Side-chain recognition between a minibinder and a DUF86 domain-containing protein

The starting design was a helical minibinder of 69 residues, set against a mostly helical surface of its target, a DUF86 domain-containing protein from Bacteroidota. All structures and binding outcomes described here came from computational prediction, and none was measured.

Target sequence: MKRNLGDRERLLHILEAIENIESFLESIDFDEFIGSKLHRAATERQLEIIGEATAAISDELKAKYAEVEWQPIKRFRNIIVHEYFGISIQILWGVVQKELPILKAQIQQIIKDLN

Starting design: SEAADDALFQRELGAGKMSNENIVRFQKKAPKKGAWWRIHALYDMAIGAGDPELLAEIEELIQAFLASQ

In silico complex, binder last:
């Protein structure tokens, strides 16, 4: 197995993607999020970037920081958004509002540890 | 243990499966952190699996979780 020399770069990509989502959705509430395919598409693209970067991070780093939800986050690299009962939009909003702030802090701490 | 339950969840998710026991366990005790990550992962897995019974079970789980929020 080859060592992934880009772990720090992948973590920085995750942080940038989170910050992009924060910027895109500044002052946007749930009703506006539901009504704006533009905001949803932009958010989904950034989550896909987060998932792709997560997939590329080494297993060694993931094992050291096992509190991070690596496997669930990785699934965003092939994001599927469905609007059957509005459930997929609610799930997306929940990830953005409740989980991204936690992930951001985790990623920032890992980056600090690598310095 | 909570650590063992988390490891089982992660292993089954990575394999593209989710046993009924794991679904019931999540329903009884959703994690305080990471719950929305896991809910999305379950939804994505169910869609990708092409198993209508699994999808129906996971959709019921998601609806119960949403109602509890």
């Amino acid at each position: 197995m080859k060592r992934n020399l880009g772990d720090r770069e992948r973590l920085l990509h995750i942080l940038e993607a989170i910050e992009n989502i924060e910027s895109f959705l500044e002052s946007i509430d749930f009703d506006e999020f539901i009504g704006s395919k533009l905001h949803r598409a932009a958010t989904e693209r950034q989550l896909e970037i987060i998932g792709e970067a997560t997939a590329a991070i080494s297993d060694e780093l993931k094992a050291k920081y096992a509190e991070v939800e690596w496997q669930p986050i990785k699934r965003f690299r092939n994001i599927i958004v469905h609007e059957y009962f509005g459930i997929s939009i609610q799930i997306l909003w929940g990830v953005v509002q409740k989980e991204l702030p936690i992930l951001k802090a985790q990623i920032q701490q890992i980056i600090k540890d690598l310095n | 243990s909570e650590a063992a339950d988390d490891a089982l969840f992660q292993r089954e998710l990575g394999a593209g499966k989710m046993s009924n026991e794991n679904i019931v366990r999540f329903q009884k005790k959703a994690p305080k952190k990471g719950a929305w990550w896991r809910i999305h992962a379950l939804y994505d897995m169910a869609i990708g699996a092409g198993d209508p019974e699994l999808l129906a079970e996971i959709e019921e789980l998601i609806q119960a979780f949403l109602a509890s929020q």

The binder's third helix supplied most of the interface. Its W36 lay against target I91, G94, V95, K98 and E99, and its W37 sat among target E69, I73, F76, V95, E99, L100 and L103. Binder R38 and D44 formed salt bridges with target E69 and R75, respectively. From the first helix, binder L13 reached target Q71, P72 and R75, while from the fourth, binder I62 met target I87 and I91. Every edit below was made in the binder, and each trial was built on and compared with the best design up to that point, called the reference.

1. The edit I62V shortened a fourth-helix isoleucine that rested on target I87 and I91. The variant was predicted to bind far more weakly and could not be placed on the target with confidence. Valine keeps the branching of isoleucine but has one carbon fewer, which suggested that this hydrophobic contact depended on the longer reach. The starting design remained the reference.

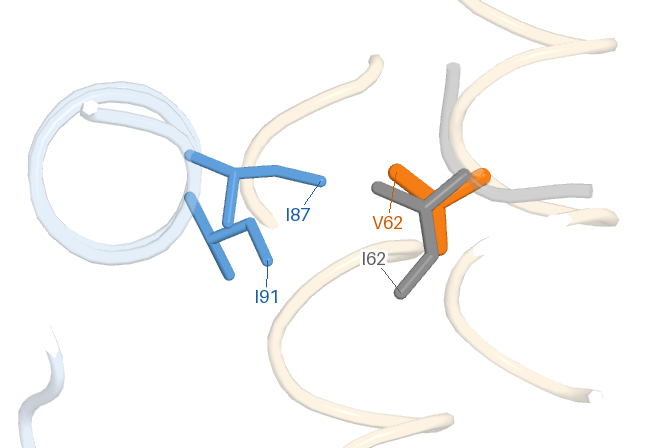
The I62V variant is overlaid on the earlier pose, with the old side chain in gray, the new one in orange and target I87 and I91 in blue. The close-ups each come from a single predicted structure, whose polar contacts are dashed; only those that persist from model to model count as bonds in the text.

2. In the first helix, L13F put an aromatic ring in place of a leucine that touched target Q71, P72 and R75 and had a backbone hydrogen bond with R75. The predicted effect was strongly negative, and the edit was dropped. No reliable pose emerged. Phenylalanine is also hydrophobic, so its bulk or flat shape was the likelier difficulty.

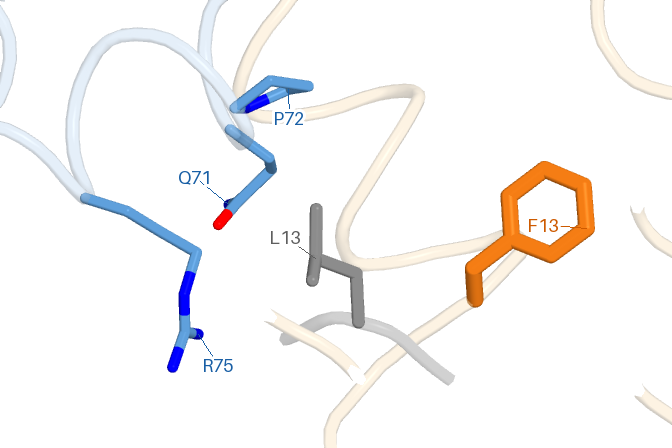
L13F is overlaid on the earlier pose beside target Q71, P72 and R75.

3. L13Q exchanged the same leucine, lying against target Q71, P72 and R75, for a polar residue of similar size. This variant scored far below the reference, again without a dependable pose. Taken with the phenylalanine result, it suggested that the proline ring and neighboring side-chain carbons of the target favored a partner both nonpolar and shaped like leucine.

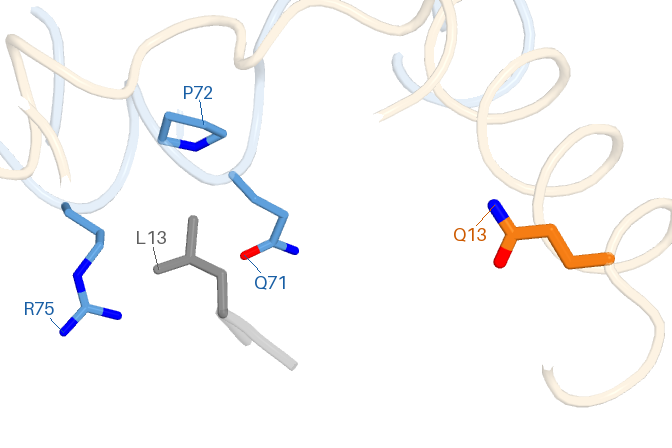
Target Q71, P72 and R75 are shown with L13Q superimposed on the earlier pose.

4. Q27M replaced a second-helix glutamine that had no persistent contact with the target. The variant was predicted to bind much more tightly and became the reference. Methionine made no lasting contact either, and the only interface change was that binder W37 lost touch with target L103. The contacts did not explain the gain, although better packing within the binder was one possibility.

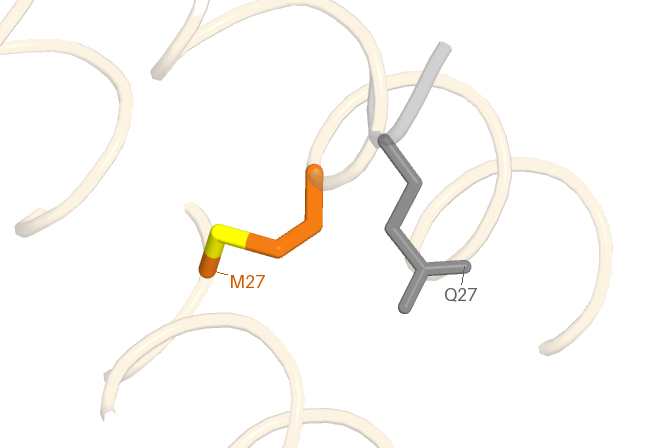
Q27M is shown with the old binder overlaid on the new pose and no target residue near enough to draw.

5. W37F reduced the ring system of the third-helix tryptophan, which in the reference contacted target E69, I73, V95, E99 and L100. The edit was predicted to be strongly deleterious and was not kept. The binder had no trustworthy placement, and a single ring was probably too small for this broad, largely hydrophobic site.

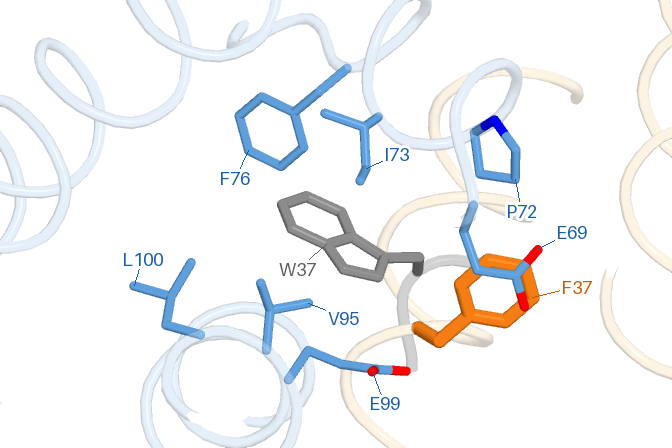
W37F is overlaid on the earlier pose among target residues including I73, F76, V95 and L100.

6. W36H altered the adjacent tryptophan, which covered target I91, G94, V95, K98 and E99 and made a backbone hydrogen bond to E99. The predicted effect was neutral, leaving the reference unchanged. Histidine lost I91 but kept the other contacts and added a hydrogen bond to E99, which may have offset its smaller surface. Binder W37 regained target L103, as it did in several later trials with differing outcomes.

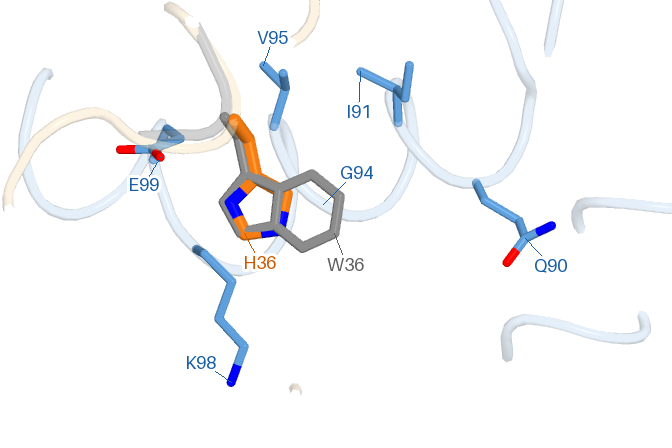
W36H is shown against target I91, G94, V95, K98 and E99.

7. Y43N substituted a small amide for a third-helix tyrosine that leaned on target I87 and I91. The variant scored about level with the reference and was not adopted. Asparagine only grazed target S88 and I91, so the packing of the ring appeared dispensable, even though binder I62 had been sensitive at the same pair of isoleucines.

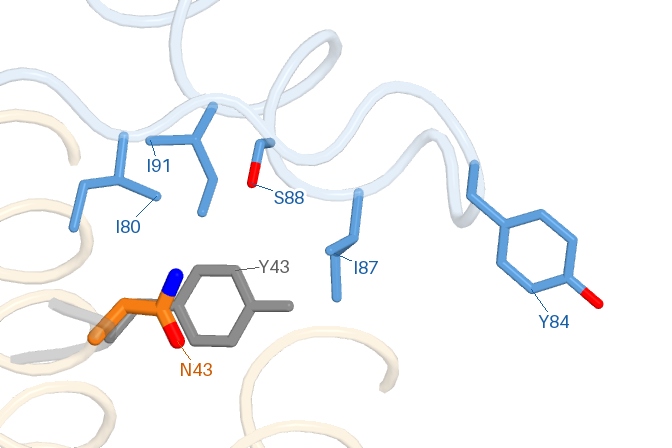
Y43N appears with target I80, Y84, I87, S88 and I91.

8. A35F enlarged an alanine in the loop before the third helix, where it had only brushed target E99. The edit was expected to reduce affinity and was set aside. F35 made a backbone hydrogen bond to E99, but its ring gained no packing on the target. Binder L13 lost target R75, while binder W36, W37 and H40 gained target Q90, L103 and R75, respectively. The added bulk may have shifted the binder unfavorably.

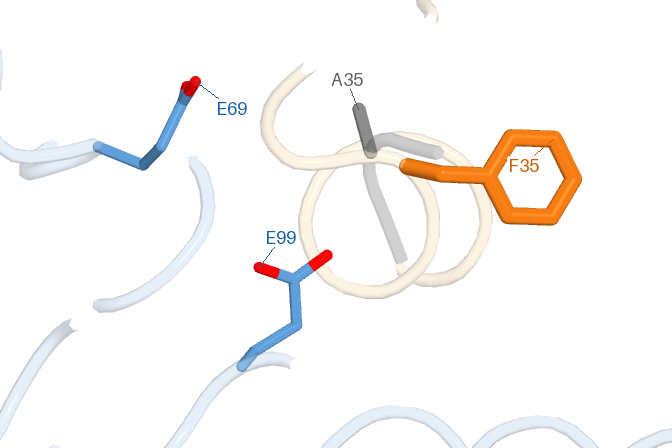
A35F is drawn near target E69 and E99.

9. L13T and A35V were made together, changing the leucine against target Q71, P72 and R75 and the loop alanine at the edge of target E99. The pair was predicted to bind far more weakly, and no pose could be assigned with confidence. The earlier edits at position 13 made the short, polar threonine a plausible cause, but enlarging position 35 had also been unfavorable, so the effects could not be separated.

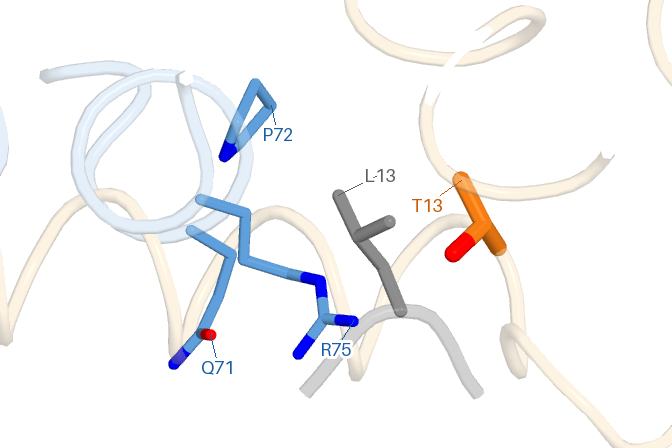
L13T is superimposed on the earlier pose next to target Q71, P72 and R75.

10. R38Q and D44K changed two charges on the third helix. The arginine had formed a salt bridge with target E69, while the aspartate in this reference only skimmed target I79. The combination was predicted to be neutral and was not retained. Q38 still lay against E69 and hydrogen-bonded to it. K44 reached target I80 and bonded to the backbone of target R75 and N78, and binder A41 gained R75. Either the salt bridge mattered little or these contacts compensated for it.

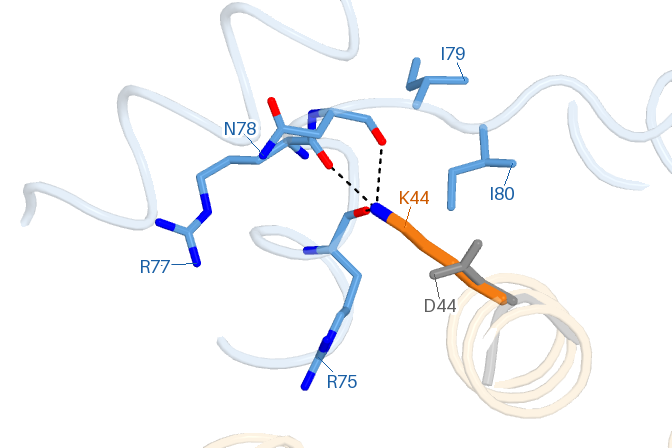
D44K is shown with target R75, R77, N78, I79 and I80.

11. L66K introduced a positive charge where a fourth-helix leucine touched target Q90. Predicted affinity was about unchanged, and the reference stood. Lysine also rested on Q90, probably because its carbon chain could supply the packing while its charged tip stayed in water.

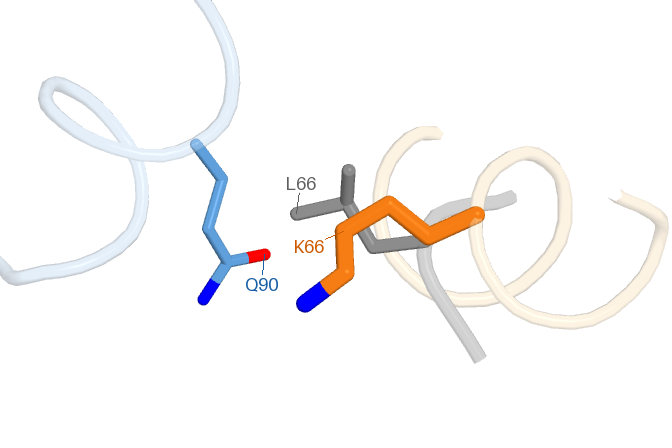
L66K appears beside target Q90.

12. W37L placed an aliphatic side chain where tryptophan met target E69, I73, V95, E99 and L100. The variant scored far below the reference, and its placement was uncertain. As with phenylalanine, hydrophobic character alone seemed unable to replace the large indole ring.

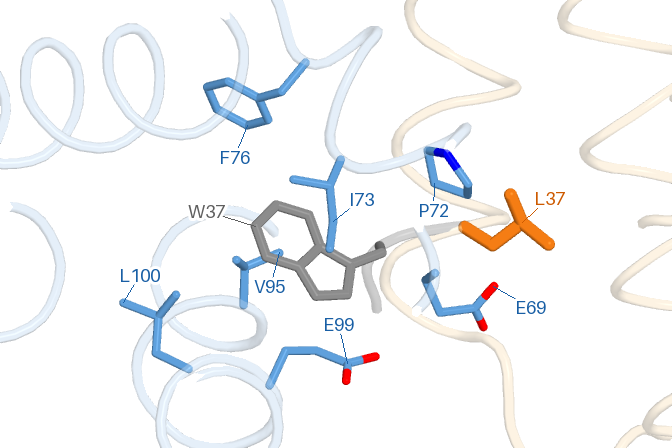
W37L is overlaid on the earlier pose amid target residues including I73, F76, V95 and L100.

13. H40Q exchanged a third-helix histidine, lying on target F76 and I91, for glutamine. The edit was predicted to be neutral and was not carried forward. Glutamine preserved both contacts, suggesting that a polar side chain of similar reach could serve without a ring.

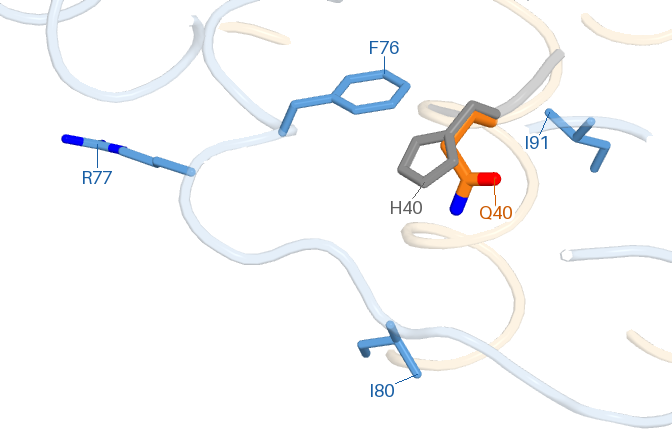
H40Q is drawn with target F76, R77, I80 and I91.

14. Q10N shortened a first-helix glutamine that lightly touched target E69, Q71 and P72, while W36Y changed the tryptophan spanning target I91, G94, V95, K98 and E99. Together they were expected to enhance affinity, and both joined Q27M in the reference. N10 settled against Q71, and Y36 kept the packing partners of tryptophan and its backbone hydrogen bond to E99. Binder W37 gained target L103, while binder H40 lost target I91. A closer fit at either edited position could have contributed, but neither edit was tested alone.

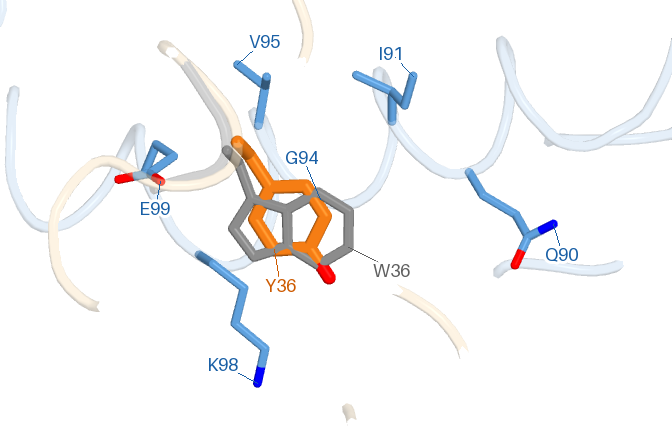
W36Y is shown alongside target Q90, I91, G94, V95, K98 and E99.

15. D44L removed the charge of an aspartate that now formed a salt bridge with target R75. The variant scored about the same as the reference, so aspartate stayed. Leucine lay against target R75, N78 and I80, and nearby contacts rearranged, with binder A41 touching R75 in place of binder M45. New packing may have balanced the lost ion pair.

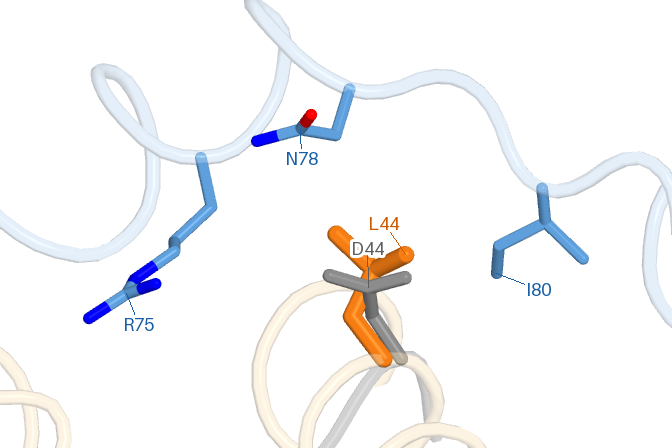
D44L appears with target R75, N78 and I80.

16. A41G deleted a third-helix methyl group that sat on target P72. The predicted effect was neutral, and alanine was retained. Glycine had only a glancing contact with target R75, which gained a backbone hydrogen bond with binder L13 and lost its packing with binder M45. The methyl contact apparently contributed little.

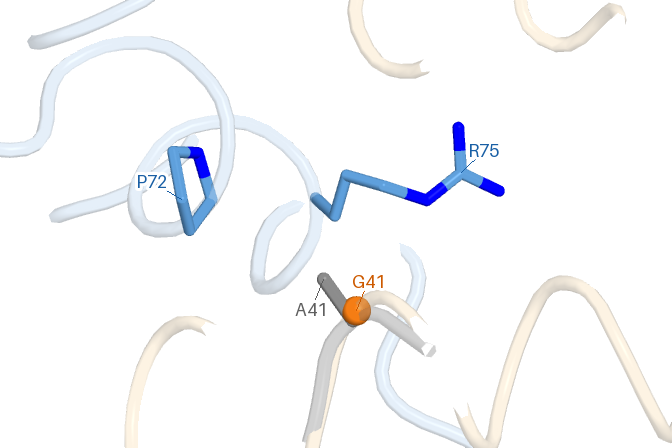
A41G is drawn near target P72 and R75.

17. L66I moved the branch point of the side chain touching target Q90. The variant was predicted to bind about as tightly as the reference and did not replace it. Isoleucine maintained the contact, as lysine had, which suggested that this position made few demands on shape.

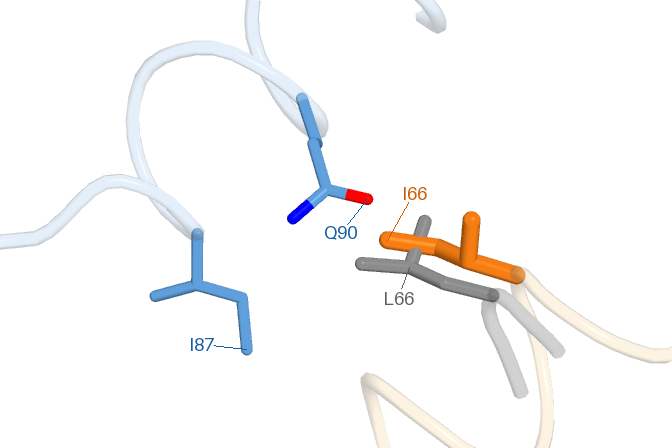
L66I is shown beside target I87 and Q90.

18. P31L replaced a second-helix proline that made no sustained contact with the target. The edit was predicted to be beneficial and entered the reference. Leucine also stayed off the interface, but binder H40 recovered target I91, and a backbone hydrogen bond to target E99 passed from binder A35 to W37. Proline lacks the amide hydrogen used in helical bonding, so its removal may have eased the second helix and reseated the third.

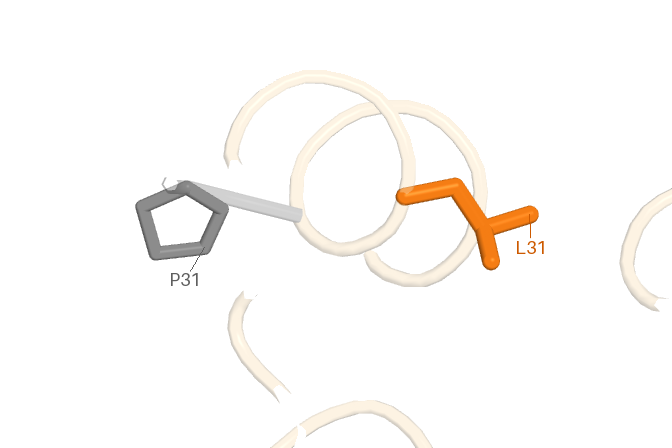
P31L is shown with the old binder superimposed on the new pose and no target residue within drawing range.

19. W37Y and L66H were combined. The tryptophan had contacted target E69, I73, F76, V95, E99, L100 and L103, and the leucine had touched target I87 and Q90. The variant was predicted to bind more weakly, and neither edit was kept. Y37 added a hydrogen bond to the backbone of E99 but lost L100, H66 added one to Q90 but lost I87, and binder H40 lost target I91. The polar bonds apparently did not repay the lost hydrophobic packing, although the cost could not be assigned to either edit alone.

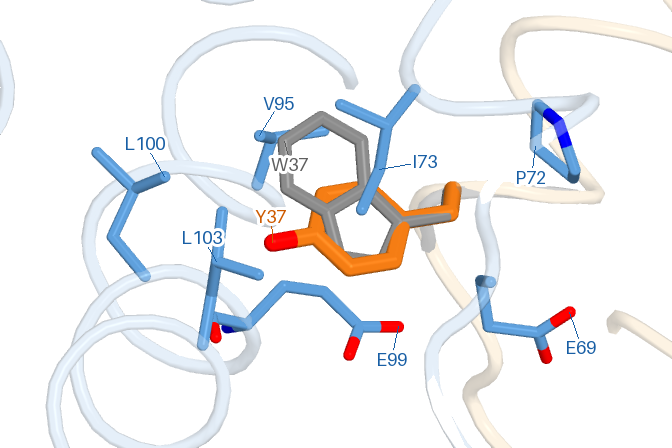
W37Y appears among target residues including I73, V95, E99, L100 and L103.

The best design carried Q10N, Q27M, P31L and W36Y. It was predicted to bind much more tightly than the starting design, and its interface was modelled with confidence.

Final design: SEAADDALFNRELGAGKMSNENIVRFMKKALKKGAYWRIHALYDMAIGAGDPELLAEIEELIQAFLASQ

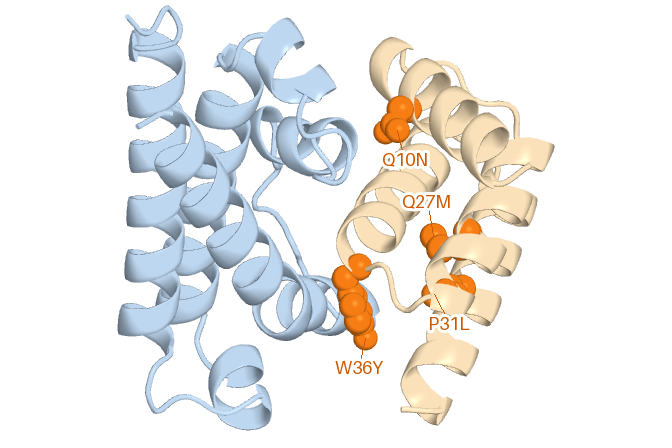
The whole final complex is shown with the target in pale blue, the binder in pale orange and the side chains that differ from the start as orange spheres.

For this target, the predictions favored hydrophobic side chains of closely matched size at binder positions 13, 37 and 62. These were leucine against target Q71, P72 and R75, tryptophan in the site lined by target I73, F76, V95, L100 and L103, and isoleucine against target I87 and I91. At binder position 36, tryptophan, histidine and tyrosine all covered target G94, V95, K98 and E99, and tyrosine was favored in combination with asparagine at position 10. Away from the interface, the predictions preferred methionine at 27 and leucine at 31, possibly because they supported the binder's own fold.

Binder positions 38, 40, 41, 43, 44 and 66 accepted substitutions with little predicted change, including ones that traded a salt bridge for other contacts. The predictions argued against a smaller side chain at 37 or 62, an aromatic or polar one at 13, and a bulky ring in the loop at 35. They also gave no reason to surrender hydrophobic packing for an extra hydrogen bond.